# Antibody Fv variants against Rpo5

The target is DNA-directed RNA polymerase subunit Rpo5 from the TACK group.

Target sequence: MKKKIDILEHELVPKHEVLDPKEAAEVLKNLGLHPWQLPWISIDDPVVKAIGAKPGDIVRIYRKSPTAGTSIAYRYVVVDVTKKTEA

Starting Fv: VH: EVQLVQSGAEVKKPGASVKVSCKASGYTSLGAFIHWVRQAPGQGLEWIGGIYAYFGKAYYRRKFQGRVTMTADTSTSTVYMELSSLRSEDTAVYYCARNRFTRNESPAPLDYWGQGTLVTVSS VL: DVQVTQSPSSLSASVGDRVTITCRSSQSLLNDFLDNAASWYLHKPGKAPQLLIYDASTRASGVPDRFSGSGSGTDFTLTISSLQPEDFATYYCLQSHMGGDTFGQGTKVEIK

Predicted starting complex, target first:
Amino acid sequence: MKKKIDILEHELVPKHEVLDPKEAAEVLKNLGLHPWQLPWISIDDPVVKAIGAKPGDIVRIYRKSPTAGTSIAYRYVVVDVTKKTEA
Amino acid sequence: EVQLVQSGAEVKKPGASVKVSCKASGYTSLGAFIHWVRQAPGQGLEWIGGIYAYFGKAYYRRKFQGRVTMTADTSTSTVYMELSSLRSEDTAVYYCARNRFTRNESPAPLDYWGQGTLVTVSS
Amino acid sequence: DVQVTQSPSSLSASVGDRVTITCRSSQSLLNDFLDNAASWYLHKPGKAPQLLIYDASTRASGVPDRFSGSGSGTDFTLTISSLQPEDFATYYCLQSHMGGDTFGQGTKVEIK
């Protein structure tokens, strides 16, 4: 896949932030969810690395939607065991 | 390559306890949630609960509350499930499993499974 | 607790048949942050379960395209368009909810 969307990738990369433990607990309580019920994001994701998230952190993502304006998503940071290890 | 390696088969008497281990091998992070699922002979798959090993936080299906304890040892990349007050209906193969990585907006599915541990409860 | 019911509980079929299995939950995970979706598993005795479909309709890597999934909310369907000999197994759906993960009771697909 060529990089036809260099500007869109850069300009459209959603804002990501790591929730501190108190904020994470409040969010989970308000949602009525356990952390493991969230969709996952890998510790090796370039954005996760850039924001310094660690396994077990909850990441909030601010997305732009063509139809809904701004939406919020949450991710649980994991170590992706599907990746091959350098052996 | 990633593997979840479980402890060997166990034979127990009614009233005893059993502790099954699940070790991540070849890639050793417990930064994810580890689920426990069992299948008794002639029965379907039954979710027991799981543990977020990084914080030692466990969640149990209501049916098992009070009889099951899940713990983790992050230094050995191992989680444990202990089931007490065993009865014959607890005879089953017990699996540990991890969620598949996904960026979808849905709950992550289970695609990394241990090999299973047969626990037999008999007089 | 949430109940997850598959239909049928068992069926007999021949190689080449189209098979449809449904999965219904008594409750759904209802919020703006998480899509309701089922995942589907194939299970044979003596082996660990194998993921077939996740996110309601996405095939896992290596799963043949004769397997497809659909549905939303509380109702999901697995379809096998042309049954093959290796497809005789028990199939389970899994749905997440606030009380944890719940498997359906299973659908045993047997050779006729």

Every structure here is a computed model, and every binding outcome is a prediction from such models rather than a measurement.

## The heavy-chain loops

Looking at H:G31D, the predicted binding verdict is neutral, so the starting Fv remains the template, the best design so far. H:Gly31 sits in CDR-H1 and only grazes target Val78 (H: and L: mark the heavy and light chains, unprefixed residues are the target's, and each chain is numbered sequentially). Aspartate adds a negative charge, but the variant cannot be placed reliably, so its contacts are unknown.

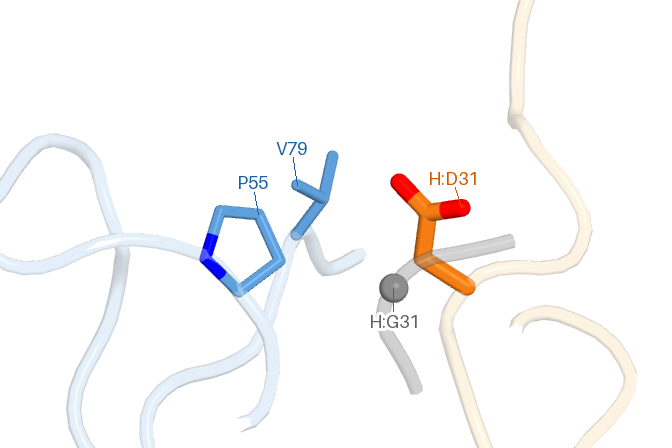
H:G31D is shown near target Pro55 and Val79, with the old side chain gray, the new one orange and target residues blue. Throughout, dashed lines are the polar contacts of just the one model drawn; the text follows the consensus of the predictions, so the two can differ.

With H:G31S, the Fv is predicted to bind about as tightly as the template, which stays. Serine puts a small, uncharged side chain where glycine brushed Val78, again without a dependable pose. Neither polar replacement shows a benefit here.

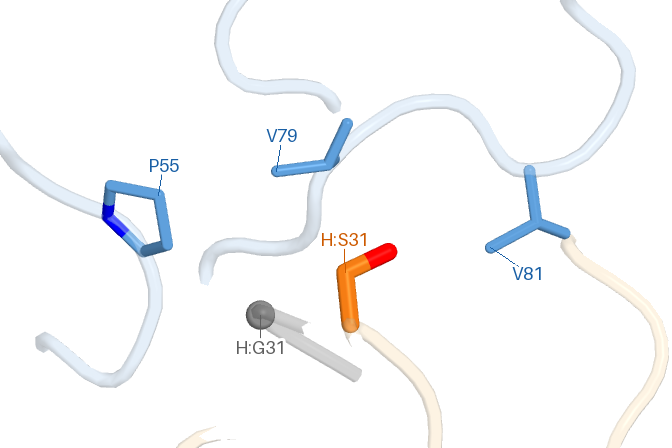
H:G31S is shown with target Pro55, Val79 and Val81.

Predicted binding goes down with H:Y27I + H:F33G, and the pair is dropped. In the template's CDR-H1, H:Tyr27 has no lasting target contact, while H:Phe33 rests against Trp36. The variant's pose is uncertain. Removing an aromatic partner of Trp36 is a plausible cost, but either edit could also unsettle the loop.

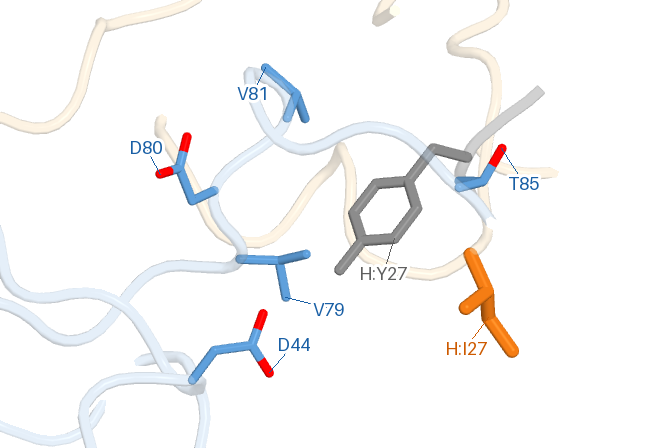
H:Y27I, overlaid on the template's pose, is shown with target Val79, Asp80 and Val81.

For H:N104G + H:A108D, the computed verdict is neutral, and neither edit is kept. Both lie in CDR-H3, where H:Asn104 skims Pro39 and Arg75 and H:Ala108 has no steady partner. Such marginal roles fit the result, although the new residues cannot be located with confidence.

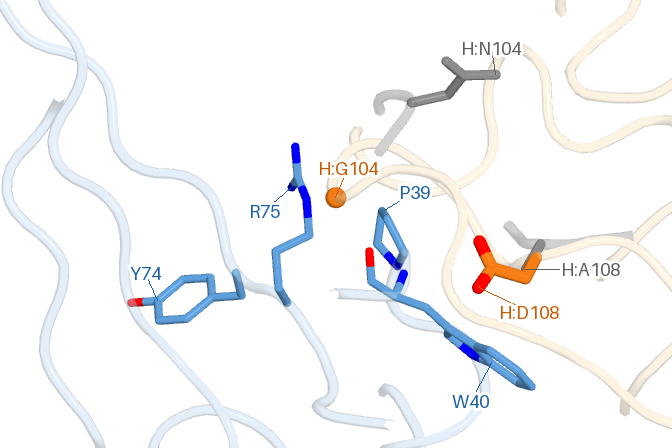
H:N104G + H:A108D, overlaid on the template's pose, is shown with target Pro39, Trp40, Tyr74 and Arg75.

H:Y52R + H:R98F gives a looser predicted binder than the template and is set aside. Beforehand, H:Tyr52 in CDR-H2 lies against Tyr76, and H:Arg98 in CDR-H3 against Val81. The edits trade a ring for a charge at one site and do the reverse at the other. Either could disturb packing, and no trustworthy pose shows which does.

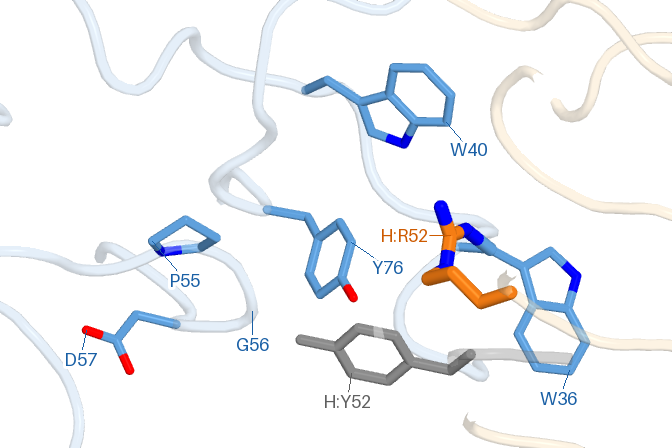
H:Y52R is shown with target Trp36, Trp40, Pro55 and Tyr76.

Modelled binding goes up with H:S29F + H:F55N, and this variant becomes the template. H:Ser29 in CDR-H1 brushed Val79, whereas H:Phe29 has no steady target contact. In CDR-H2, H:Phe55 packed against Gly56, while the smaller, polar H:Asn55 only grazes Gly56 and Tyr76.

The Fv also shifts on the target: H:Phe33 gains Tyr76, H:Tyr59 gains Pro35, and the backbone of L:Gly100 hydrogen-bonds to Gln37. The benefit may come from this reseating, and it cannot be assigned to either edit alone.

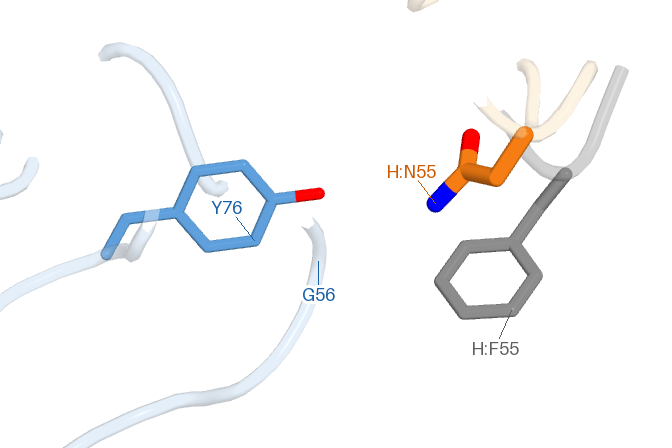
H:F55N is shown with target Gly56 and Tyr76.

## Around target Leu33 to Gln37

Looking at H:L30W + H:Y59L, the predicted verdict is unfavorable, and the template stands. H:Leu30 in CDR-H1 has no regular target partner, but H:Tyr59 in CDR-H2 spans His34, Pro35 and Trp36. Leucine may cover that patch less well, or the bulky tryptophan may be hard to accommodate. The variant's placement is too uncertain to tell.

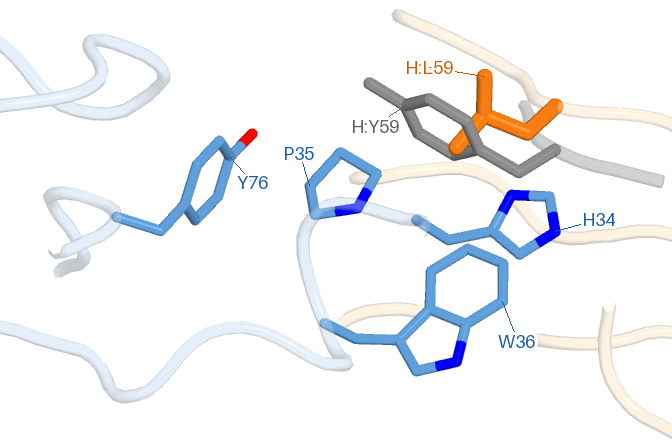
H:Y59L is shown with target His34, Pro35 and Trp36.

With H:Y59M + L:L34Q, the Fv is expected to bind more loosely than the template, so both edits are discarded. A flexible methionine replaces the ring over His34, Pro35 and Trp36. In CDR-L1, polar glutamine replaces a leucine that lay against target Leu33. Either change could weaken nonpolar packing, though no reliable pose confirms it.

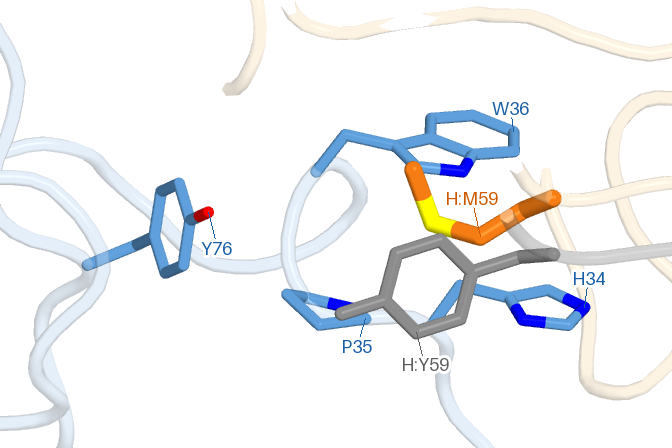
H:Y59M is shown with target His34, Pro35, Trp36 and Tyr76.

Predicted binding rises sharply with L:H97T, which enters the template. Histidine and threonine at this CDR-L3 position both hydrogen-bond to Gln37 through their backbone, so the contact changes lie nearby. L:Ser96 gains a hydrogen bond to Gln37 and the L:Gly99 backbone gains one to His34, while L:Asp101 loses its bond to Trp36. This edit alone accounts for the gain, perhaps because the smaller, branched threonine lets the loop settle against the target.

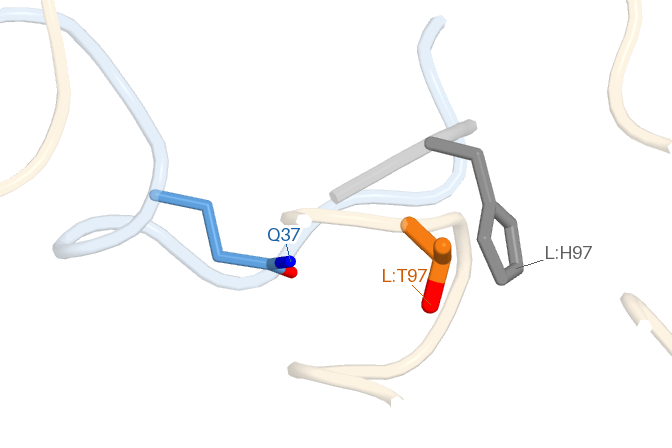
L:H97T is shown with target Gln37.

For H:Y54R + L:F33R, the computed verdict is strongly unfavorable, and the pair is rejected. H:Tyr54 in CDR-H2 contacts Pro55 and Val79, but arginine keeps only Pro55. L:Phe33 in CDR-L1 covers Leu33, Leu38 and Pro39, but arginine keeps only Leu33. H:Tyr52 also loses its hydrogen bond to the Val79 backbone.

New CDR-H3 contacts with Ser42, Arg75 and Gln37 do not compensate. Charged side chains probably suit these nonpolar patches less well than rings do, although each edit's share is unknown.

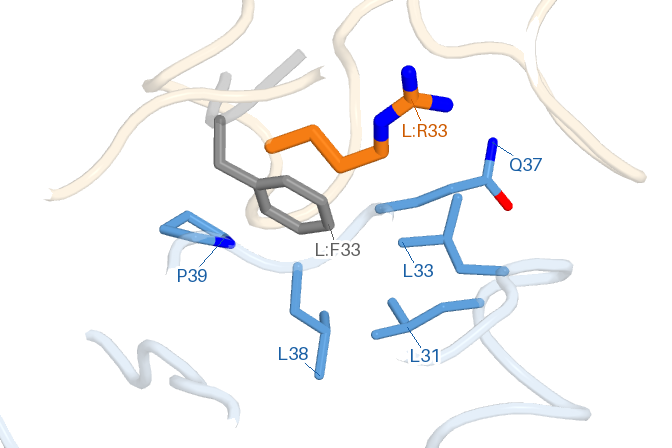
L:F33R is shown with target Leu31, Leu33, Leu38 and Pro39.

L:L34K + L:M98H yields a looser predicted binder than the template and is not carried forward. L:Leu34 lightly touched Gln37, and lysine finds no steady partner. L:Met98 in CDR-L3 skimmed Leu31, Gly32 and Leu33, whereas histidine makes a backbone hydrogen bond to Gln37.

The heavy chain rearranges too. It gains contacts with Pro35, Trp36 and Val81, but H:Phe33 leaves Trp40, H:Phe101 leaves Asp80, and the bond from H:Tyr52 to Val79 breaks. The cost may therefore lie partly away from the edited sites.

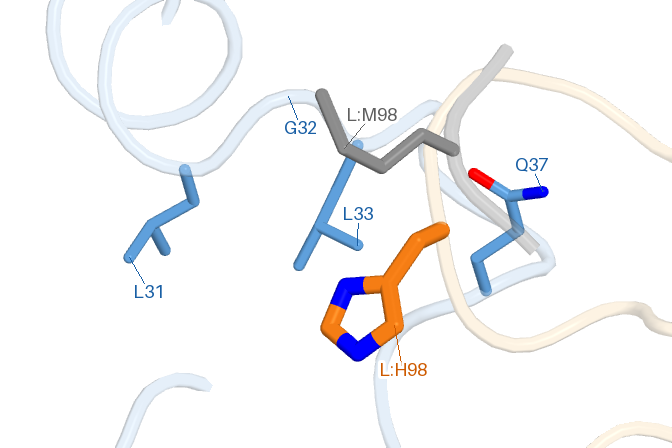
L:M98H is shown with target Leu31, Gly32, Leu33 and Gln37.

Modelled binding stays put with H:Y59N + H:A108G, and so does the template. H:Asn59 keeps His34 but gives up the tyrosine's contacts with Pro35 and Trp36. Neither alanine nor glycine at H:108 steadily engages the target. The tyrosine ring thus seems dispensable in this setting, which cautions against blaming H:59 alone for the losses in the leucine and methionine variants.

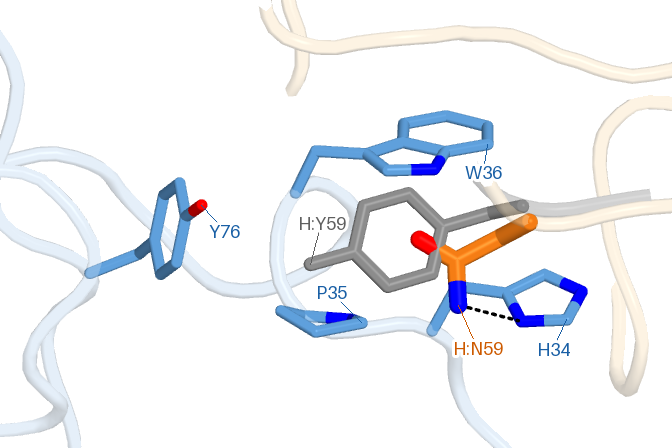
H:Y59N is shown with target His34, Pro35 and Trp36.

## The CDR3 loops and the CDR-H1 edge

Looking at H:E105K + L:D101L, the predicted verdict is favorable, and the pair joins the template. H:Glu105 in CDR-H3 formed a salt bridge with Arg75, while lysine has no steady target contact. In CDR-L3, both L:Asp101 and L:Leu101 lie against Trp36. Elsewhere, H:Ser106 gains a hydrogen bond to the Gln37 backbone, L:Phe33 exchanges Leu33 and Leu38 for Tyr74, and H:Phe33 leaves Tyr76.

Leucine is plausibly a better neighbor for an indole ring than a carboxylate is, but no variant separates the two edits.

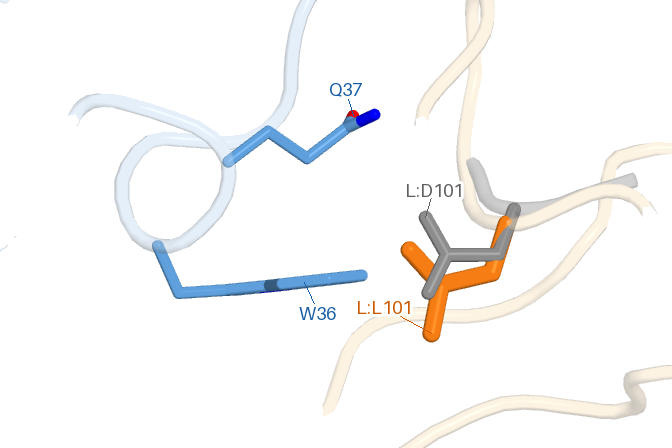
L:D101L is shown with target Trp36 and Gln37.

With H:G31S + H:N99P, the Fv is computed to bind about as tightly as the template, which is retained. H:Ser31 packs against Val79, where glycine only brushed Val79 and Val81. H:Pro99 in CDR-H3 keeps the asparagine's contact with Trp40. H:Lys105 adds a main-chain hydrogen bond with Trp40, and H:Pro107 meets Trp36 and Gln37. The contacts do not explain why these additions bring no gain.

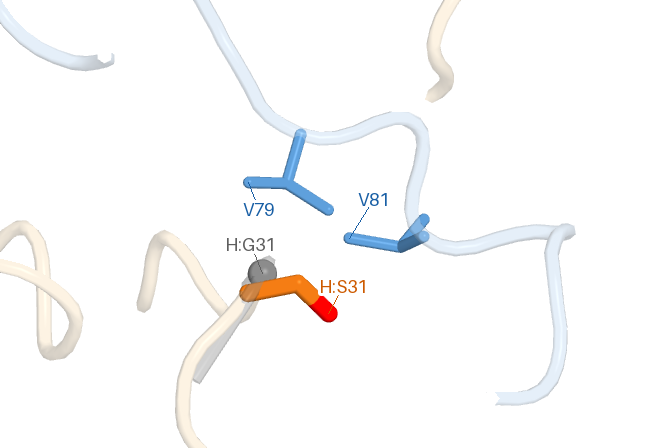
H:G31S is shown with target Val79 and Val81.

Predicted binding holds level with L:G100N, and the edit is not adopted. Glycine and asparagine at this CDR-L3 position both hydrogen-bond to Gln37 through the backbone, which probably explains why the added side chain matters little.

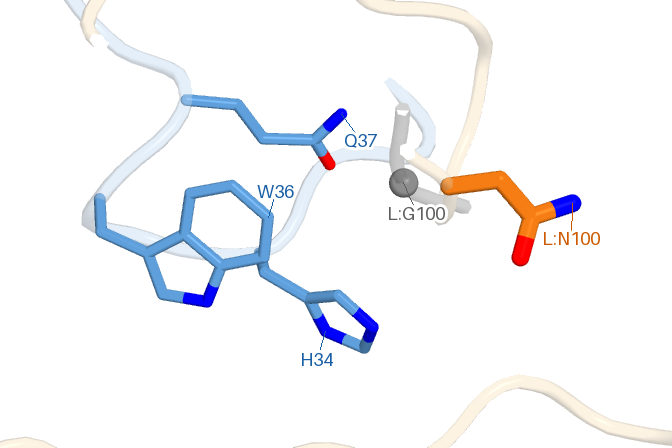
L:G100N is shown with target His34, Trp36 and Gln37.

## The whole interface

The best design overall carries H:S29F + H:F55N + H:E105K + L:H97T + L:D101L. It is predicted to bind far better than the starting Fv, and its interface is modelled with moderate confidence.

Final Fv: VH: EVQLVQSGAEVKKPGASVKVSCKASGYTFLGAFIHWVRQAPGQGLEWIGGIYAYNGKAYYRRKFQGRVTMTADTSTSTVYMELSSLRSEDTAVYYCARNRFTRNKSPAPLDYWGQGTLVTVSS VL: DVQVTQSPSSLSASVGDRVTITCRSSQSLLNDFLDNAASWYLHKPGKAPQLLIYDASTRASGVPDRFSGSGSGTDFTLTISSLQPEDFATYYCLQSTMGGLTFGQGTKVEIK

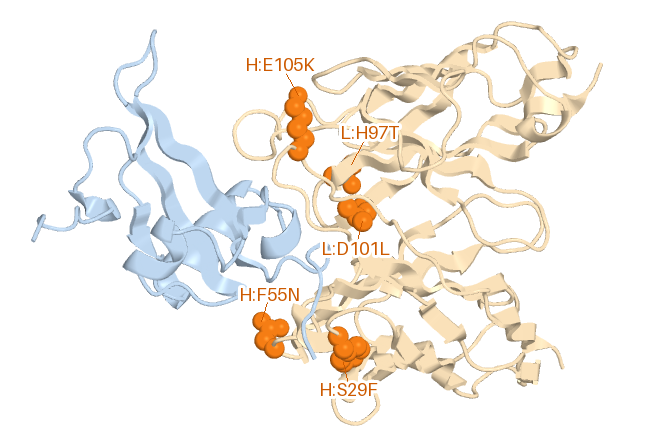
The final complex is shown with the target pale blue, the binder pale orange and the side chains that differ from the start as orange spheres.

The predictions favor a binder that surrounds target Trp36 with aromatic and nonpolar side chains, here H:Phe33, H:His35, H:Trp47, H:Tyr59 and L:Leu101, though asparagine can stand in at H:59. Beside that cluster they favor threonine at L:97, with the CDR-L3 backbone hydrogen-bonding to Gly32, His34 and Gln37. This is the only preference shown by a gain from a single edit.

Rings carry much of the remaining modelled interface. H:Phe101 covers Trp40 to Ser42, Val78 and Asp80. H:Tyr52 meets Pro55, Tyr76 and Val78 and bonds to the Val79 backbone, H:Tyr54 rests on Pro55, and L:Phe33 lies against Leu31 and Tyr74. H:Phe29 with H:Asn55, and H:Lys105 with L:Leu101, are supported only as pairs, the latter suggesting that the salt bridge to Arg75 is expendable.

With the caveat that every loss involves paired edits, the predictions argue against arginine in place of the rings at H:52, H:54 and L:33, glycine at H:33, and polar or charged replacements for L:Leu34. The substitutions tried at H:31, H:99, H:104, H:108 and L:100 leave predicted binding about where it was, even when they add contacts.